# Substitutions in a minibinder against a *Marinomonas* DinB family protein

The target is a DinB family protein from *Marinomonas*.

Target sequence: MRPALAQDMANYNRWMNQRIYDVCSQLSDQELREDRKAFFGSIHGTLNHLLLGDKIWLGRFLGSPYTVAKLDEEIHHSFLDLKTDREATDQAIIDWANGLTDDVLDSTLEYRSVVNPQPRSYEMWLAVNHFFNHQTHHRGQVTTLLCQVGLDVGLTDLIWLPDVVERNT

Starting binder: QSRLTPAERALFDRLAELARNKEGADEREVLRVVGRLERAHARGAFSDEERKEFRRLVLSLVDPAEISIQDPR

Backbone model:
């Protein structure tokens, strides 16, 4: 993991979330909350988990741990509040990624699990790679659920990120 | 409708037991049991009640930022 890749992944995260949330805005609150048998139940539940996971990891990276009230509870009941917080969080992720250096990525991240008091110690570059991998996994769940209700998010591949396309053409 | 095998039922019961005593729960065992039950989950073997209970148990035992659980087929 190099700083430039982490910056691309941060921009990819925002690009994908903008498109996913735009498509989700076509659904009613009832449709967003319908139990579709996903692990997190609904589209709205999966979007909440995505945001929760990102806030937990970003707090670890910034040294300001995120306080979790309930691990299975919605951060936001309202889709509008969820979207607003997603947008703010995506900008915070980009700002963080823009400050990354090789020295930081070669360092050790230490933190405690949210549910288990066991100390954790990982290479920072591994934790950052896990962070983006976790996002991609759960966004894949969301795009699948949207496809199953007849909605199309479009291209999802990293190499189609507009900044990547522009600098390679 | 539940389609858990007896072995998978035993793992589900074990996960519930681990959640009831989470301060004493061995994390390696938790992750092994979750991983094996994830295959049953992916196969669609859980009833609706079992799926909701599985989610509740997993989230009580495992940091949600550290684990990715797949959806059923």
């Amino acid at each position: 993991m190099r700083p430039a890749l982490a910056q691309d992944m941060a921009n990819y995260n925002r690009w994908m979330n903008q498109r996913i949330y735009d498509v989700c805005s076509q659904l009613s609150d009832q449709e967003l909350r319908e139990d579709r048998k996903a692990f997190f139940g609904s589209i709205h539940g999966t979007l909440n988990h995505l945001l929760l996971g990102d806030k937990i990891w970003l707090g670890r990276f910034l040294g300001s741990p995120y306080t979790v009230a309930k691990l299975d509870e919605e951060i936001h009941h309202s889709f509008l509040d969820l979207k607003t917080d997603r947008e703010a969080t995506d900008q915070a992720i980009i700002d963080w990624a823009n400050g990354l250096t090789d020295d930081v990525l070669d360092s050790t991240l230490e933190y405690r699990s949210v549910v288990n008091p066991q100390p954790r110690s990982y290479e920072m570059w591994l934790a950052v790679n896990h962070f983006f991998n976790h996002q991609t996994h759960h966004r894949g769940q969301v795009t699948t659920l949207l496809c199953q209700v007849g909605l199309d998010v479009g291209l999802t591949d990293l190499i189609w990120l507009p900044d990547v396309v522009e600098r390679n053409t | 409708q539940s389609r858990l095998t007896p072995a998978e039922r035993a793992l589900f019961d074990r996960l519930a037991e681990l959640a009831r005593n989470k301060e004493g729960a061995d994390e390696r065992e938790v992750l092994r049991v979750v991983g094996r039950l994830e295959r049953a989950h992916a196969r669609g073997a859980f009833s609706d009640e079992e799926r909701k209970e599985f989610r509740r148990l997993v989230l009580s035992l495992v940091d949600p930022a550290e684990i990715s659980i797949q959806d059923p087929r």

All structures and outcomes here are computed, and none has been confirmed by experiment.

## Round 1: p.Ala65Phe

If you make p.Ala65Phe in this binder, predicted binding stays about level. The binder's loop alanine rests on target Ile56 and Trp57, with backbone hydrogen bonds to Trp57 and His130. Phenylalanine keeps these and reaches target His49, Leu52 and Gly53. Binder His41 and Asp48 lose packing elsewhere, possibly offsetting that gain. The starting design remains the running best.

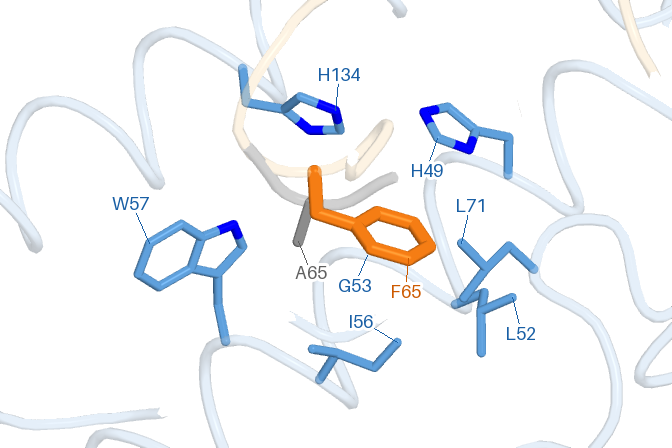
Binder p.Ala65Phe beside target His49, Leu52, Ile56 and Trp57, with the old side chain gray, the new one orange and target residues blue. Each close-up shows one of several predicted models, with close polar atoms joined by dashes; a bond that most other predictions lack is treated as absent in the text.

## Round 2: p.Asp48Tyr

Judged against the running best, the p.Asp48Tyr variant's predicted hold is about the same. In the binder's third helix, a salt bridge to target Lys37 gives way to tyrosine packing against target Asp35. The trade appears even, and it is not kept.

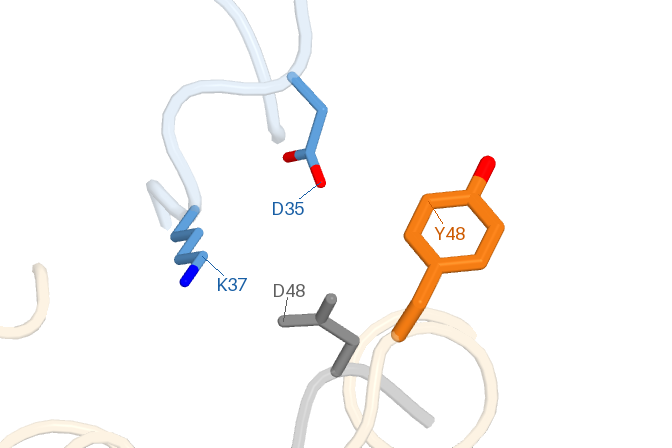
Binder p.Asp48Tyr near target Asp35 and Lys37.

## Round 3: p.Arg51Lys/p.Ala65Gly

When p.Arg51Lys/p.Ala65Gly is applied, contact with the target is expected to weaken. Binder Arg51, in the third helix, pairs with target Asp35 and lies against Lys37; the shorter lysine loses the salt bridge and only grazes Lys37. Binder Gly65 retains its backbone bonds but has no side chain to cover target Ile56 and Trp57. Either loss could matter, and both substitutions are dropped.

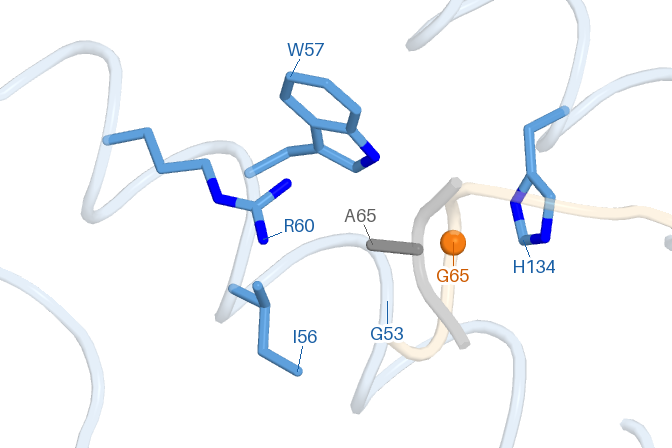
Binder p.Ala65Gly near target Ile56 and Trp57.

## Round 4: p.Asp63Leu

When you put p.Asp63Leu into the binder, predicted affinity falls sharply. The loop aspartate forms a salt bridge with target Arg60 and a hydrogen bond to the backbone of Val114. Leucine's side chain can do neither, which may explain why the variant cannot be reliably placed on the target. Asp63 stays.

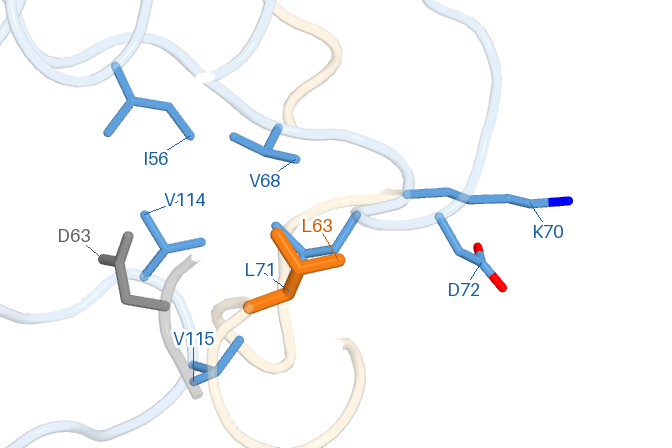
Binder p.Asp63Leu, overlaid on the earlier design's pose, near target Leu71, Val114 and Val115.

## Round 5: p.Ala65Phe/p.Gln70Arg

Computed for p.Ala65Phe/p.Gln70Arg: tighter binding to the target. Binder Phe65 again reaches target His49, Leu52 and Gly53, now also Val114, while binder Pro64 gains packing and a backbone hydrogen bond with His49. Loop position 70 only brushes target Phe39, His137 and Gln141 with either residue. Since Phe65 alone changed little, the arginine seems to help, though its contacts do not show how. This becomes the running best.

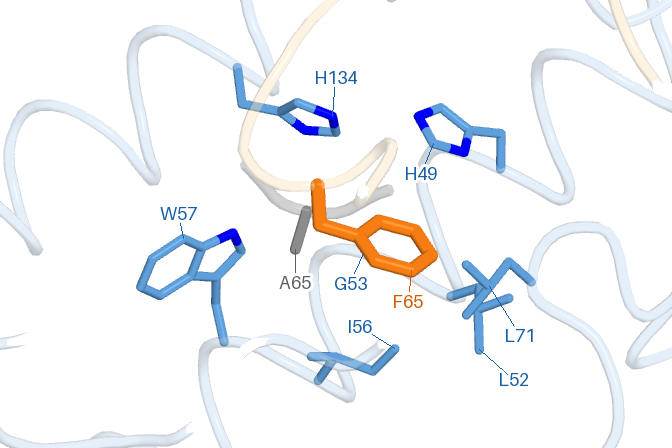
Binder p.Ala65Phe among target His49, Leu52, Gly53 and Ile56.

## Round 6: p.His41Phe

If you make p.His41Phe in this binder, predicted binding goes up. In the running best, this second-helix histidine makes only glancing contact with target Lys37 and Phe39. Phenylalanine settles against Phe39, and its less polar ring is plausibly a better partner for that aromatic side chain. The substitution is carried forward.

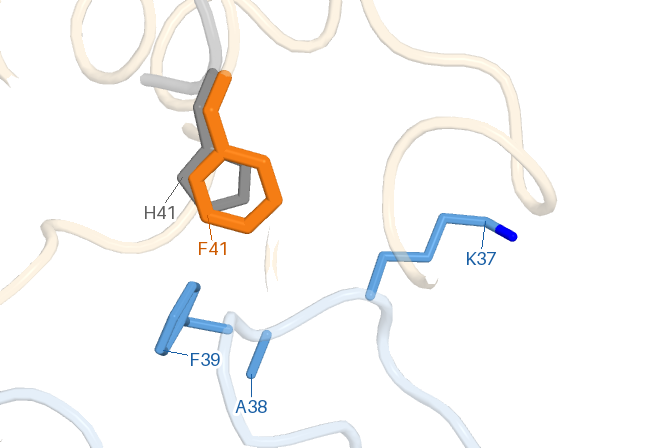
Binder p.His41Phe beside target Lys37 and Phe39.

## Round 7: p.Lys22Ala/p.Ala42Val/p.Asp48Tyr

Judged against the running best, the p.Lys22Ala/p.Ala42Val/p.Asp48Tyr variant's modelled hold is firmer. Binder loop position 22, previously without lasting contact, gains a backbone hydrogen bond to target Asn116. Position 42, in the binder's second helix, stays clear of the target. Binder Tyr48 again exchanges the salt bridge to target Lys37 for packing on Asp35, a trade that was neutral alone. No single substitution can be credited, and all three join the running best.

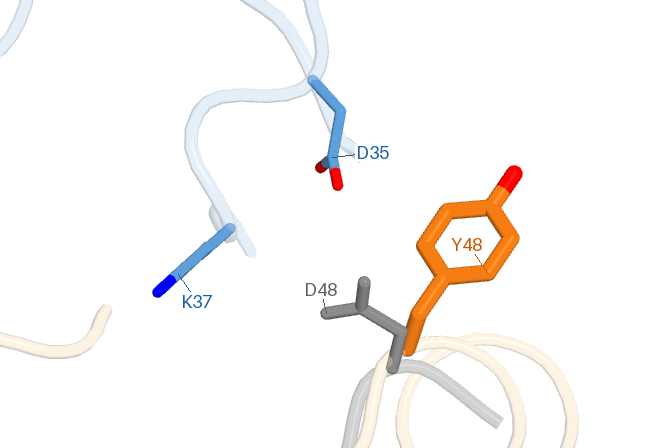
Binder p.Asp48Tyr next to target Asp35 and Lys37.

## Round 8: p.Pro64Asp/p.Glu66Asp

When p.Pro64Asp/p.Glu66Asp is applied, modelled contact weakens greatly. Binder Pro64 nestles against target His49 and Leu71, with backbone bonds to His49 and His134; aspartate gives these up for a salt bridge to Arg60. Binder Glu66 engages target Tyr111 and Arg120, whereas the shorter aspartate merely skims His130. Lost loop rigidity and lost reach may both contribute. Neither substitution is kept.

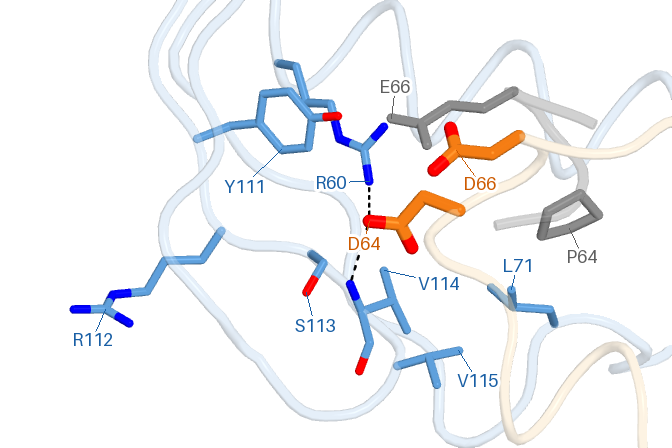
Binder p.Pro64Asp/p.Glu66Asp near target Arg60, Leu71 and Tyr111, with the old binder overlaid on the new pose.

## Round 9: p.Glu38Gln/p.Phe41His/p.Phe65Gly

When you put p.Glu38Gln/p.Phe41His/p.Phe65Gly into the binder, predicted affinity drops steeply. Position 38, in the binder's second helix, has no persistent contact either way. Binder His41 still meets target Phe39 but reverses a favorable substitution. Binder Gly65 vacates the pocket around target Leu52, Ile56 and Trp57, and binder Pro64 shifts toward it. Both lost rings are plausible causes, and the variant is discarded.

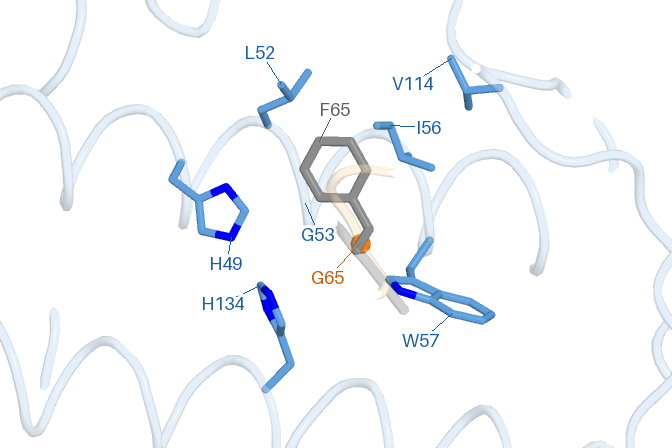
Binder p.Phe65Gly at target His49, Leu52, Ile56 and Trp57.

## Round 10: p.Phe54Leu

Computed for p.Phe54Leu: much weaker binding. Binder Phe54, in the third helix, lies against target Phe39, and the leucine variant yields no dependable bound structure. Leucine is also hydrophobic, so the ring's size or flat shape probably matters, whether for meeting Phe39 or supporting the binder's fold. Phe54 is retained.

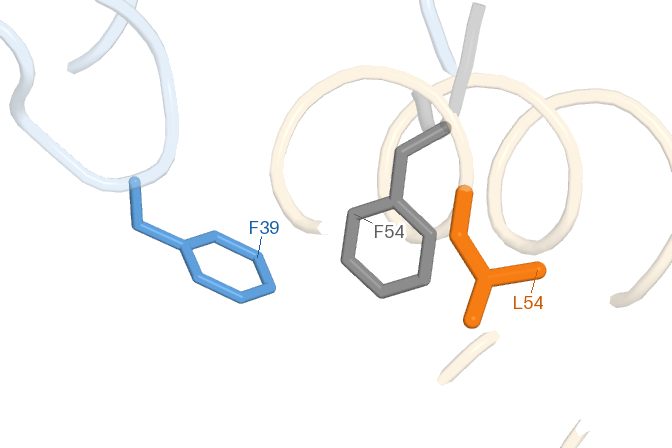
Binder p.Phe54Leu beside target Phe39.

## Round 11: p.Phe65Pro

If you make p.Phe65Pro in this binder, predicted binding goes far down. Proline still touches target Gly53, Ile56 and Trp57 but loses His49, Leu52, Val114 and the backbone bond to Trp57. Binder Glu66 also stops packing against target Tyr111. Small alanine was tolerated here, so proline's constraint on the loop backbone is a likelier cause than size alone. Phe65 stays.

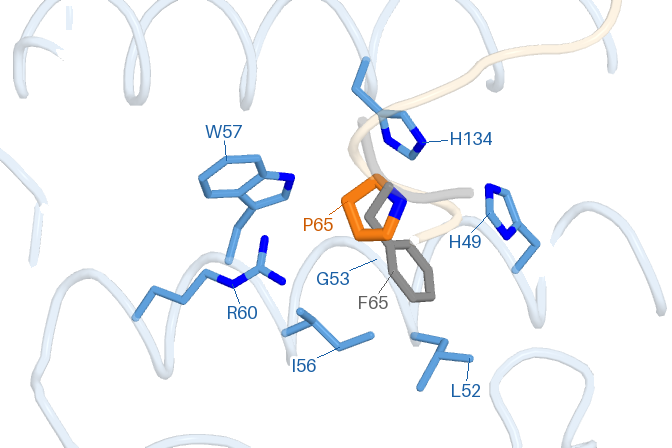
Binder p.Phe65Pro near target Gly53, Ile56 and Trp57.

## Round 12: p.Tyr48Trp/p.Ile69Leu

Judged against the running best, the p.Tyr48Trp/p.Ile69Leu variant's predicted hold is far looser. Binder Tyr48 rests on target Asp35, while binder Ile69, in the loop, contacts target Phe39 and bonds through its backbone to Gln141. The variant has no trustworthy placement, so new contacts cannot be read. Tryptophan's bulk or leucine's different branching could be responsible, and both are dropped.

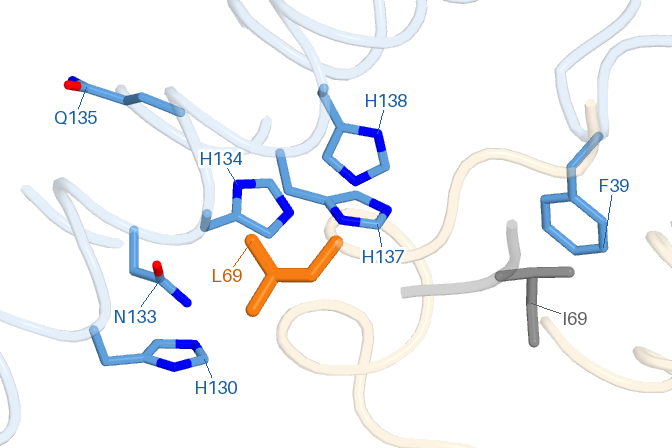
Binder p.Ile69Leu, overlaid on the earlier design's pose, near target Phe39, His134 and His137.

## Round 13: p.Ala22Pro

When p.Ala22Pro is applied, contact with the target is predicted to persist essentially unchanged. The binder's backbone hydrogen bond to target Asn116 fades to a passing touch, suggesting that this bond contributes little. The running best keeps Ala22.

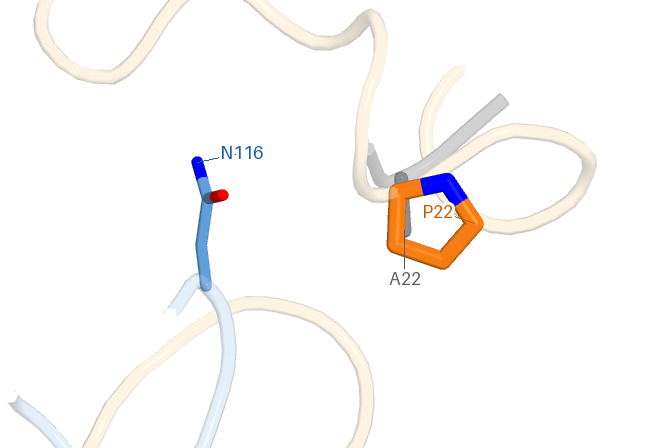
Binder p.Ala22Pro beside target Asn116.

## Round 14: p.Phe41Leu/p.Arg55Trp/p.Leu59Phe

When you put p.Phe41Leu/p.Arg55Trp/p.Leu59Phe into the binder, predicted affinity falls heavily. Binder Phe41 loses the ring that meets target Phe39. In the binder's third helix, Arg55 lies along target Phe39 and Phe40, bonds to the Phe39 backbone and pairs with Asp72, which binder Leu59 also touches. Tryptophan removes that charge, and both third-helix replacements add bulk. No credible complex emerges to separate these effects, and none of the substitutions is kept.

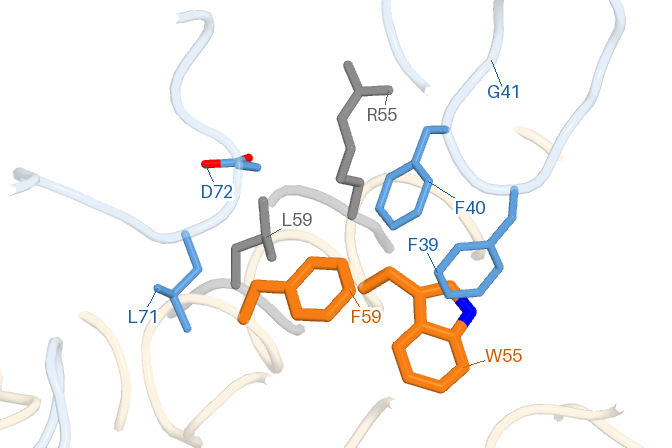
Binder p.Arg55Trp/p.Leu59Phe near target Phe39, Phe40 and Asp72.

## Round 15: p.Leu59Asn/p.Phe65Asp

Computed for p.Leu59Asn/p.Phe65Asp: far weaker binding. Binder Asn59 loses leucine's packing against target Asp72. Binder Asp65 finds a salt bridge to target Arg60 and a hydrogen bond to Trp57 but abandons His49, Leu52, Gly53, Ile56 and Val114. The new polar contacts apparently cannot repay the nonpolar packing lost across both positions. The running best stands.

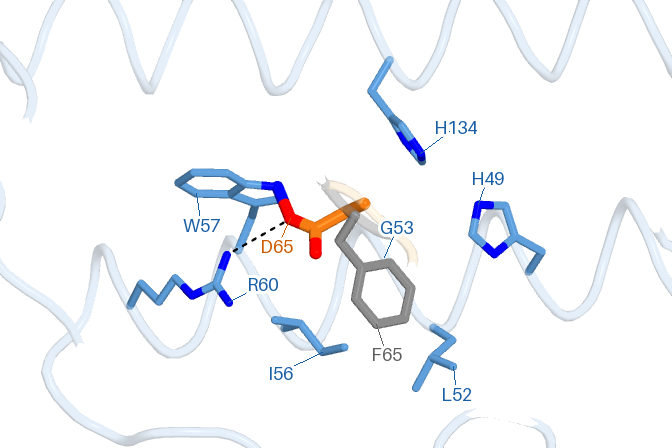
Binder p.Phe65Asp near target Ile56, Trp57 and Arg60.

## Round 16: p.Arg55Met/p.Ser68His/p.Pro72Lys

If you make p.Arg55Met/p.Ser68His/p.Pro72Lys in this binder, predicted binding goes down markedly. Binder Met55 cannot reproduce arginine's salt bridge to target Asp72. In the binder's loop, histidine replaces the small Ser68 that fits against target His137 and bonds to His138, and lysine puts a like charge where Pro72 touches target Lys37. Any of these could hurt, but the bound arrangement is too uncertain to tell. All are discarded.

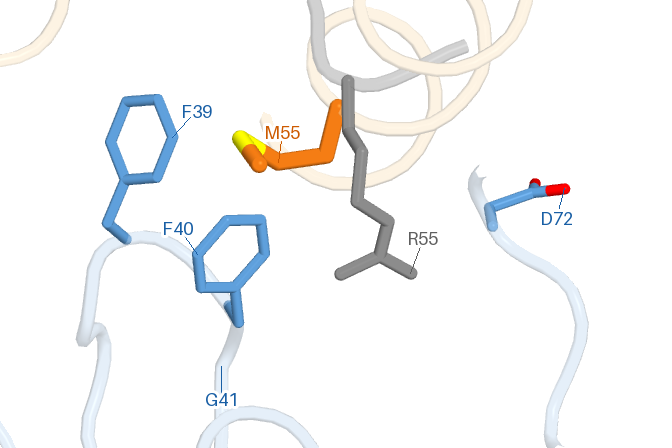
Binder p.Arg55Met near target Phe39, Phe40 and Asp72.

## Round 17: p.Ser60Asn/p.Phe65Met

Judged against the running best, the p.Ser60Asn/p.Phe65Met variant's computed hold is looser. Position 60, in the binder's third helix, only grazes target Val115 with either residue. Binder Met65 preserves the backbone bonds and much of the packing but misses target Leu52 and Val114. A flexible chain may suit this pocket less than a ring, although the asparagine's share is untested. Neither is adopted.

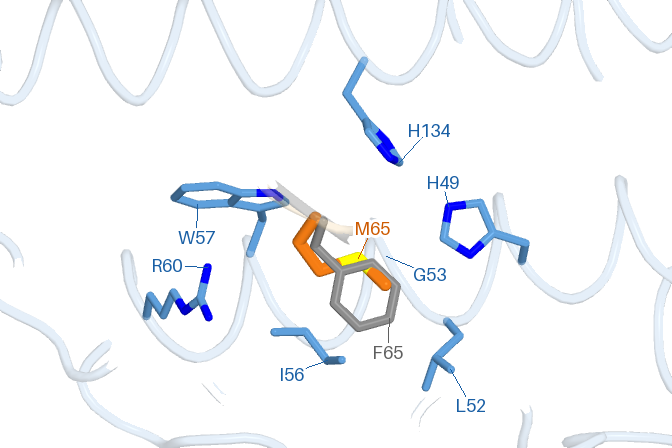
Binder p.Phe65Met among target His49, Leu52, Ile56 and Trp57.

## The final design

The best design overall comes from round 7 and carries p.Lys22Ala/p.His41Phe/p.Ala42Val/p.Asp48Tyr/p.Ala65Phe/p.Gln70Arg. It is predicted to bind far better than the starting binder, with a confidently modelled interface.

Final binder: QSRLTPAERALFDRLAELARNAEGADEREVLRVVGRLERAFVRGAFSYEERKEFRRLVLSLVDPFEISIRDPR

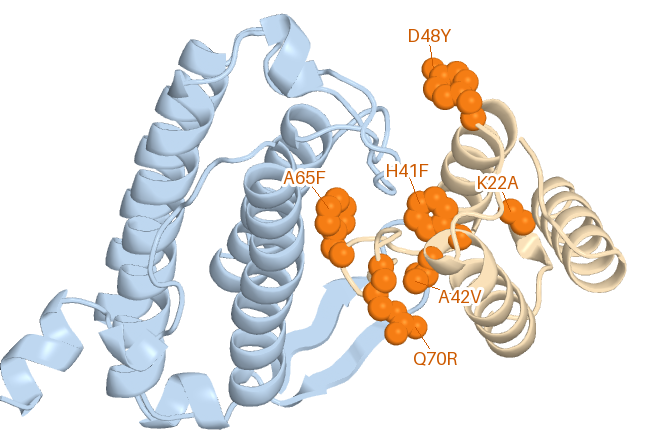
The final complex, with the target pale blue, the binder pale orange and side chains that differ from the start shown as orange spheres.

## What this target wants from a binder

The predictions favor a hydrophobic cradle around target Phe39, with aromatic rings at binder positions 41 and 54, joined by Val58 and Ile69. Nearby, the preferred designs keep binder Arg51 paired with target Asp35, and binder Arg55 and Leu59 against target Asp72.

In the binder's loop, the predictions favor Asp63 for target Arg60 and the Val114 backbone, rigid Pro64, the long acidic Glu66 for target Tyr111 and Arg120, and small Ser68. Position 65 suits a nonpolar side chain that preserves its backbone bonds to target Trp57 and His130; phenylalanine brings a gain when accompanied by Arg70. Binder positions 22 and 48 appear more tolerant.

The clearest things to avoid are leucine at binder position 54 or 63 and proline at 65, each very costly alone in the models. Glycine or aspartate at 65, a shortened Glu66 and an uncharged position 55 also look unfavorable, though they were tried only alongside other substitutions.